Side-chain swaps in a nanobody against an ATP-dependent DNA ligase

The target was an ATP-dependent DNA ligase, or possibly one domain of it, from an unclassified Phycicoccus. The site lay across several β-strands and their neighboring loops.

Target sequence: MSVEQGSGRPVFVLHEHDKPQHHFDLRLEEDGVLRSWAVPRGLPTSPAKDRLAVPVDDHALDHATYEDETKSIADAGWWELEDRNDRRTVFVLHGRRGARRYALVSTEQGALLHLLKDQPHT

Starting nanobody (VHH, 119 residues): QVQLVESGGGLVQAGGSLRLSCAASGSISDDSAMGWYRQAPGKQRELVAAIFSGIGPKYADSVKGRFTISRDNAKNTVYLQMNSLKPGDTAVYYCNLRYFEQISSPEYWGQGTQVTVSS

The predicted pose of the binder on its target:
């Protein structure tokens, strides 16, 4: 039974790591790779408090399903771009528990990952 | 409130080394970066190196392989080891602390320390 090529939607994965320290990595498929950020405290849960996101090396697409003894998938699904300029990327993650809208806001050192107040209805 | 105190600048010949220190007073929360910027006369200030809580460091391309940033958590101090110095590294070096909890979160700067590399 084939299910390939039916989607075309870019994937995302949120990896959770236990070592060397507990942290998360957010990975978004774009241009044939997984664009990746280290997010030490995970995705924001409130529009009032952002999270640090530090760009890290891209990963190959097959890493989106990778797990081992110290790395697990905390969330996965697909994502869509809503808006982008030189400093800000607004996107929606369609994860295991529904859709959530975020922004990455760049600074010289890293980015703020922000949960927007205005969320998708579904 | 956080205060940043820099030290270790000076005059050095090309090829030499210097170690800058930045001691932070007060409590530093998670989700922060400490680091070093530099500014030469007539140039814009540029990021040199940054170190994050729980993540490996980040460097400007012009200093990779020559400079190393490190952190002593017990002393709340960040160091910049500068090796193989070149005249182009001449600048005032500033310590910086930035929080990432909101875009409006405070950012702190040291007074600057001069590094001069003679040919």
């Amino acid at each position: 039974m084939s299910v390939e090529q039916g989607s075309g939607r870019p994937v995302f994965v949120l990896h959770e790591h236990d070592k060397p320290q507990h942290h998360f990595d957010l990975r978004l498929e774009e241009d044939g790779v997984l664009r990746s950020w280290a997010v030490p405290r995970g995705l924001p849960t409130s529009p009032a408090k952002d999270r640090l996101a530090v760009p890290v090396d891209d990963h190959a697409l097959d890493h989106a399903t990778y797990e081992d003894e110290t790395k697990s998938i905390a969330d996965a699904g697909w994502w869509e771009l809503e808006d982008r300029n030189d400093r800000r990327t607004v996107f929606v993650l369609h994860g295991r528990r529904g859709a959530r809208r975020y922004a990455l806001v760049s600074t010289e050192q890293g980015a703020l990952l922000h949960l927007l107040k205005d969320q998708p209805h579904t | 409130q956080v205060q940043l105190v820099e030290s270790g600048g000076g005059l050095v010949q090309a090829g030499g080394s210097l170690r800058l220190s930045c001691a932070a007073s007060g409590s530093i929360s998670d989700d922060s970066a400490m680091g070093w910027y530099r500014q030469a006369p007539g140039k814009q200030r540029e990021l040199v190196a940054a170190i994050f809580s729980g993540i490996g460091p980040k460097y400007a391309d012009s200093v990779k392989g020559r400079f190393t940033i490190s952190r002593d958590n017990a002393k709340n101090t960040v160091y910049l080891q500068m090796n193989s110095l070149k005249p182009g590294d001449t600048a005032v070096y500033y310590c910086n602390l930035r929080y990432f909890e909101q875009i409006s979160s405070p950012e702190y700067w040291g007074q600057g320390t001069q590094v001069t590399v003679s040919s």

The target's strands offered a nonpolar surface including A38, L52, V54, A111 and L112, bordered by the charged or polar loop residues R41, E108 and Q109. The nanobody met it with all three binding loops (CDR1 to CDR3) and framework residue Y37. Numbering runs sequentially along each chain and follows no antibody scheme.

All structures and outcomes here were computed, with a prediction deciding each verdict and nothing measured in an assay. Each mutant was compared with the parent sequence, the best design up to that point.

1. F100L underperformed in silico by a wide margin. In CDR3, F100 had rested against target L52, G110, A111 and L112, whereas the leucine mutant could not be placed reliably. Leucine is nonpolar too, so the patch probably needed the breadth of a flat ring as well.

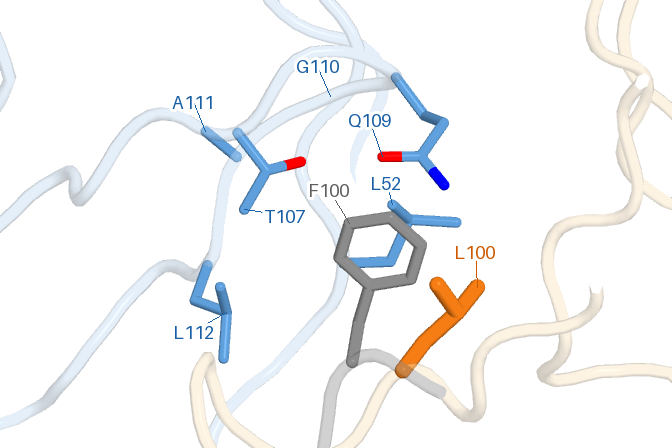
F100L laid onto the parent's pose near target L52, G110, A111 and L112, with the old side chain gray, the new one orange and target residues blue. Dashes in these pictures mark polar contacts in a single prediction; the text counts only contacts that most of the models share.

2. F100Y + S105I was a far poorer predicted binder, with an uncertain pose. Tyrosine kept the ring but brought a hydroxyl to a largely nonpolar patch. The nanobody's S105, also in CDR3, had made no consistent contact, yet either swap could have been responsible.

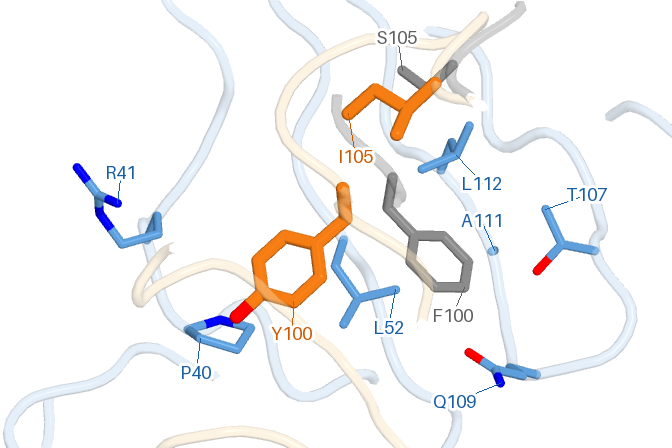
F100Y + S105I with target L52, T107, Q109, A111 and L112.

3. F100K was much less likely to bind, by the model, and yielded no trustworthy complex. A flexible, charged chain was probably a poor substitute for a ring lying between target L52 and L112, since burying a charge costs its favorable contact with water.

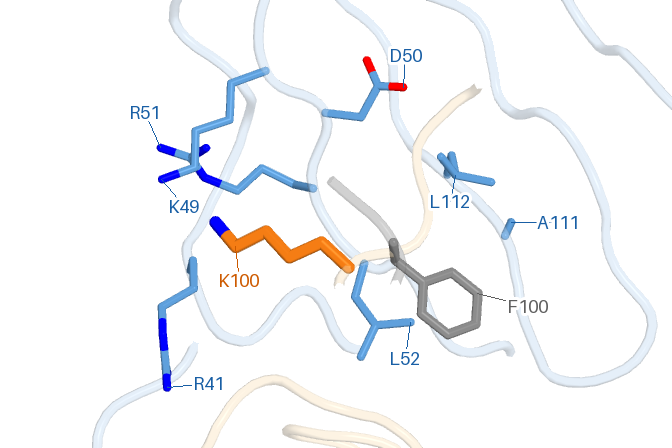
F100K laid onto the parent's pose near target D50, L52, A111 and L112.

4. G54A + F100V was predicted to bind far worse, and its placement was unreliable. The nanobody's G54, in CDR2, had only grazed target Q21. Short, branched valine probably covered too little of the F100 patch, although alanine might also have strained CDR2.

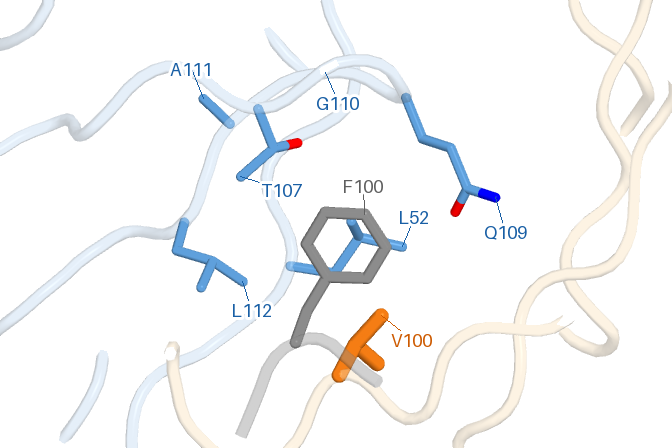
F100V beside target L52, G110, A111 and L112.

5. Q102Y + E107L underperformed badly in silico. In CDR3, Q102 had hydrogen-bonded to the backbone of target A48, while E107 had just brushed target Q109. Both swaps made the loop less polar, but without a dependable pose the cause remained unclear.

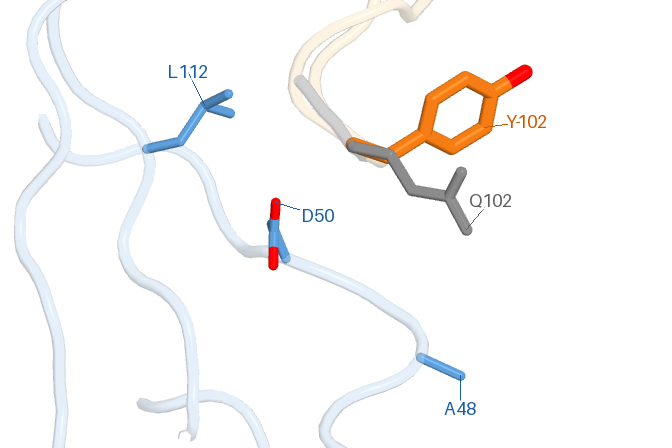
Q102Y beside target A48, D50 and L112.

6. F52H made a much poorer predicted binder, with no convincing pose. The nanobody's F52, in CDR2, had lain against target L52, V54 and Q109. Histidine's smaller, more polar ring likely matched that leucine and valine poorly.

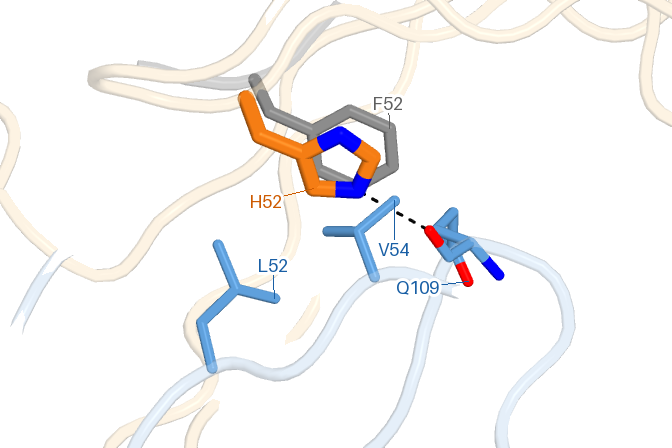
F52H beside target L52, V54 and Q109.

7. With D31W, binding was predicted to be far worse. In CDR1, D31 had nestled against target R41 and L52 and hydrogen-bonded to the L52 backbone. The mutant's pose was uncertain, but a bulky, uncharged ring plausibly suited this arginine-lined spot less than a small acid did.

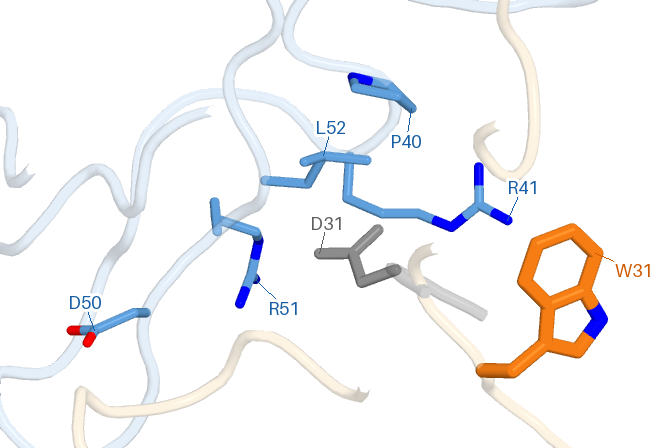
D31W laid onto the parent's pose near target R41, R51 and L52.

8. F52W performed about as well as the parent sequence in silico and was not kept. Tryptophan preserved the contacts with target L52, V54 and Q109 and added a hydrogen bond to the Q109 backbone. Nanobody D31 also gained a salt bridge to target R41. A larger ring evidently fitted, though extra contacts brought no clear benefit.

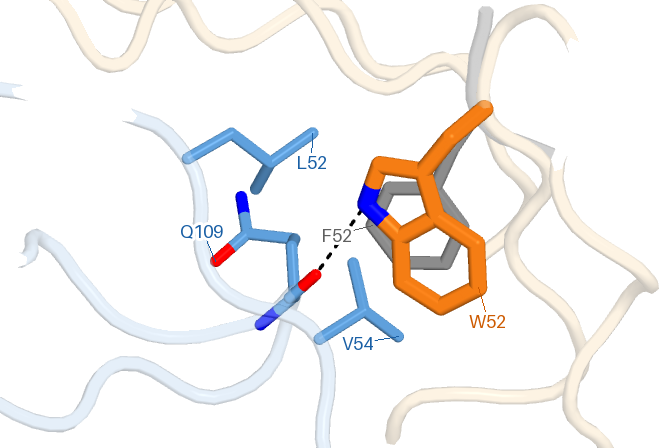
F52W beside target L52, V54 and Q109.

9. I55L + R98T was less likely to bind, by the model, and its pose was doubtful. I55 in CDR2 had touched target A38, P40 and V54, and R98 in CDR3 had lain along target T107 and Q109. Leucine's different branching or threonine's shorter reach could each have loosened the fit.

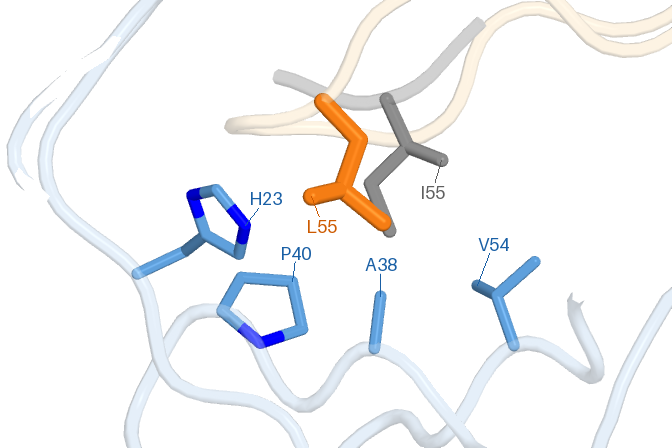
I55L beside target H23, A38, P40 and V54.

10. F100H was predicted to bind much worse and could not be positioned with confidence. Histidine offered a flat ring, but a smaller and more polar one. Aromatic character alone therefore seemed insufficient for the patch around target L52 and L112.

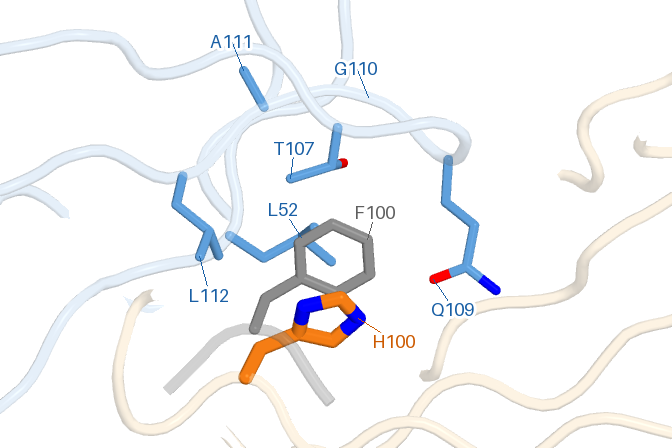
F100H beside target L52, G110, A111 and L112.

11. S53G was a poorer predicted binder, with no reliable pose. The nanobody's S53 had made only glancing contact with target P40, so contacts did not explain the result. Glycine may have made CDR2 too flexible.

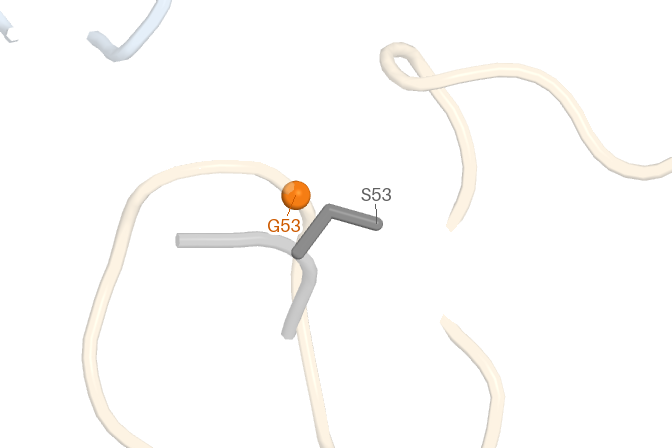
S53G, with no target residue close enough to be drawn.

12. Q102R left predicted binding about unchanged, and the parent sequence stayed. Like glutamine, arginine hydrogen-bonded to the backbone of target A48. Its positive charge seemed to add little at this CDR3 position.

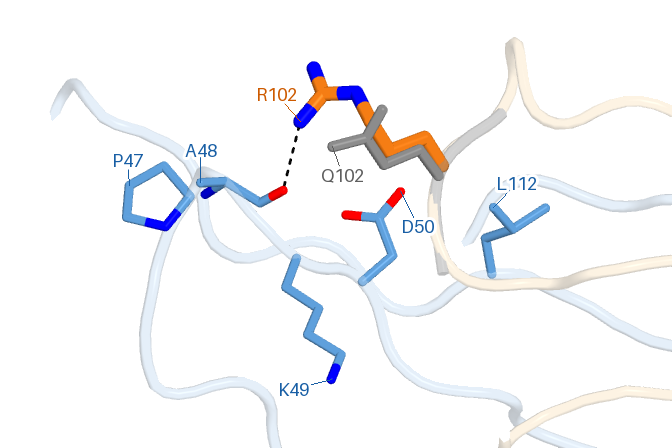
Q102R beside target A48, K49, D50 and L112.

13. D31Y + F100Y underperformed in silico. Nanobody Y31 touched and hydrogen-bonded to target R41 but lost the aspartate's contacts with L52. Y100 stayed against target L52, A111 and L112, left G110, and hydrogen-bonded to T107 and Q109. Elsewhere, nanobody R98 parted from target Q109, and Q102 lost its bond to target A48. Tyrosine could thus occupy position 100, but the new bonds apparently did not offset the losses, and neither swap could be blamed alone.

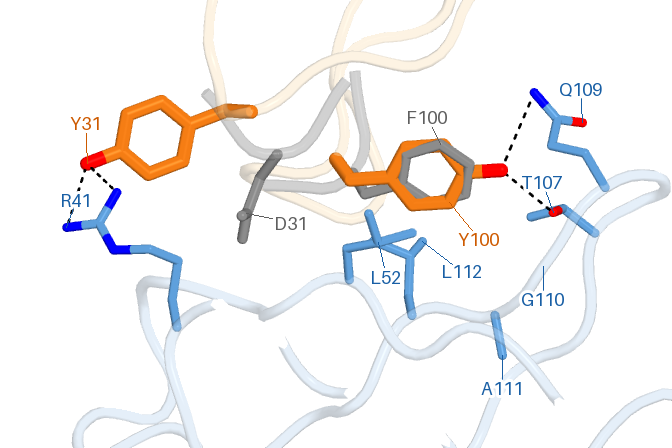
D31Y + F100Y with target R41, L52, T107, Q109, A111 and L112.

14. E101D outperformed the parent sequence in silico and replaced it. Both acids made the same backbone-to-backbone hydrogen bond with target D50, but now nanobody I103 also settled against target L112. The shorter side chain may have helped CDR3 seat itself, an indirect effect that the unchanged bond could not explain.

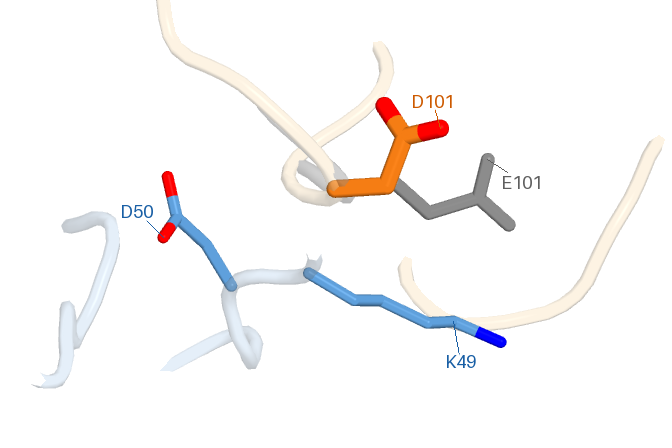
E101D beside target K49 and D50.

15. I103Y, added to E101D, was a better predicted binder and became the parent sequence. Isoleucine had touched only target L112. Tyrosine spread across target V105, L112 and H114, hydrogen-bonded to R88, and used its backbone to bond with D50. Nanobody D31 gained a salt bridge to target R51, while Q102 lost its bond to target A48. The longer ring probably helped by covering surface that isoleucine could not reach.

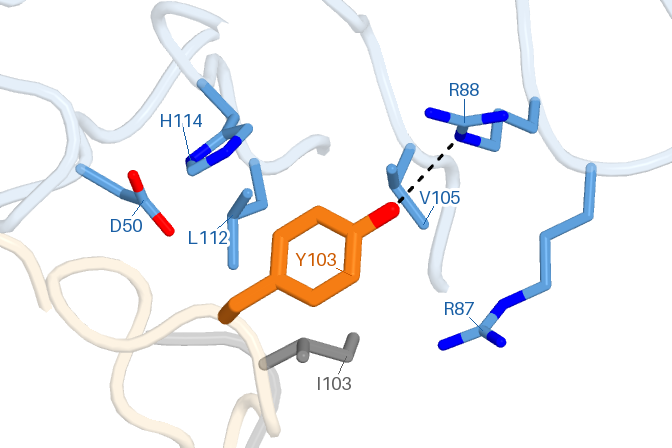
I103Y beside target D50, R88, V105, L112 and H114.

16. F52Y + Q102T was more likely to bind, by the model, and both swaps were kept. Nanobody Y52 stayed on target V54 but traded its packing against L52 and Q109 for a hydrogen bond to the Q109 backbone. T102, like the glutamine before it, only skimmed target D50 and L112. Nanobody F100 shifted contact from target T107 to Q109. The new bond was a tempting explanation, but F52W had made one without benefit, and neither swap was tested alone.

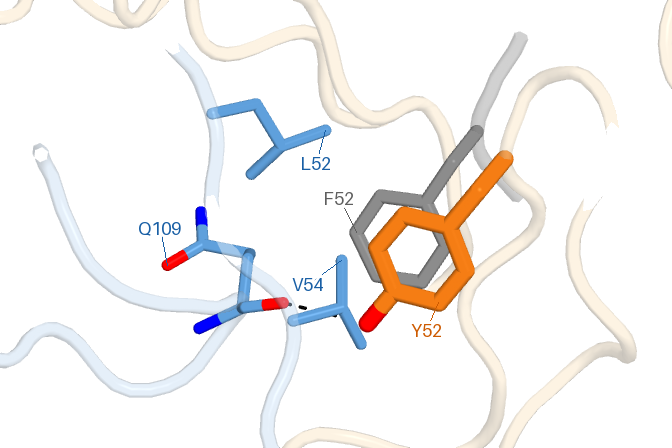
F52Y beside target L52, V54 and Q109.

The best design carried F52Y + E101D + Q102T + I103Y. It was predicted to bind far better than the starting nanobody, with a confidently modelled interface.

Final nanobody: QVQLVESGGGLVQAGGSLRLSCAASGSISDDSAMGWYRQAPGKQRELVAAIYSGIGPKYADSVKGRFTISRDNAKNTVYLQMNSLKPGDTAVYYCNLRYFDTYSSPEYWGQGTQVTVSS

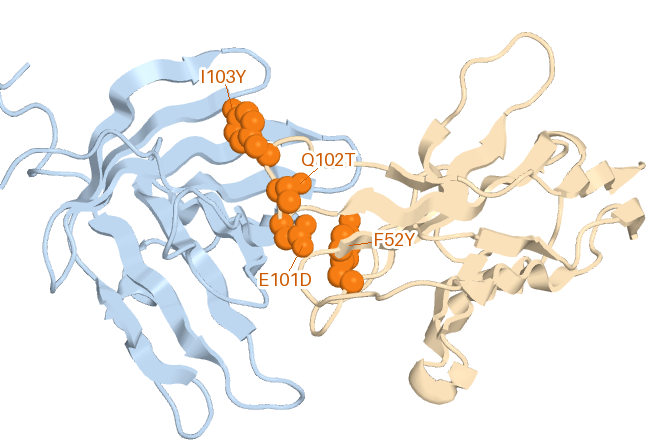
The whole final complex, with the target pale blue, the nanobody pale orange and the side chains that differ from the start as orange spheres.

For this target, the predictions favored large aromatic rings on the nonpolar strand surface. Nanobody position 100 did best with phenylalanine over target L52, G110, A111 and L112, while tyrosine at 103 extended coverage to target V105 and H114. Position 52 accepted phenylalanine or tryptophan beside target V54, and tyrosine featured in the best design.

Around those rings, the predictions favored small acids: aspartate at nanobody position 31, near target R41, R51 and the L52 backbone, and aspartate at 101, whose backbone paired with target D50. Position 102 tolerated polar side chains of different sizes. Nanobody Y37, N96 and R98 gathered around target Q109, and I55 covered target A38 and V54, though none was tested alone.

The predictions argued against aliphatic or charged residues at nanobody position 100, histidine at 52 or 100, bulky rings at 31 and glycine at 53. They also gave little reason to value an extra hydrogen bond for its own sake.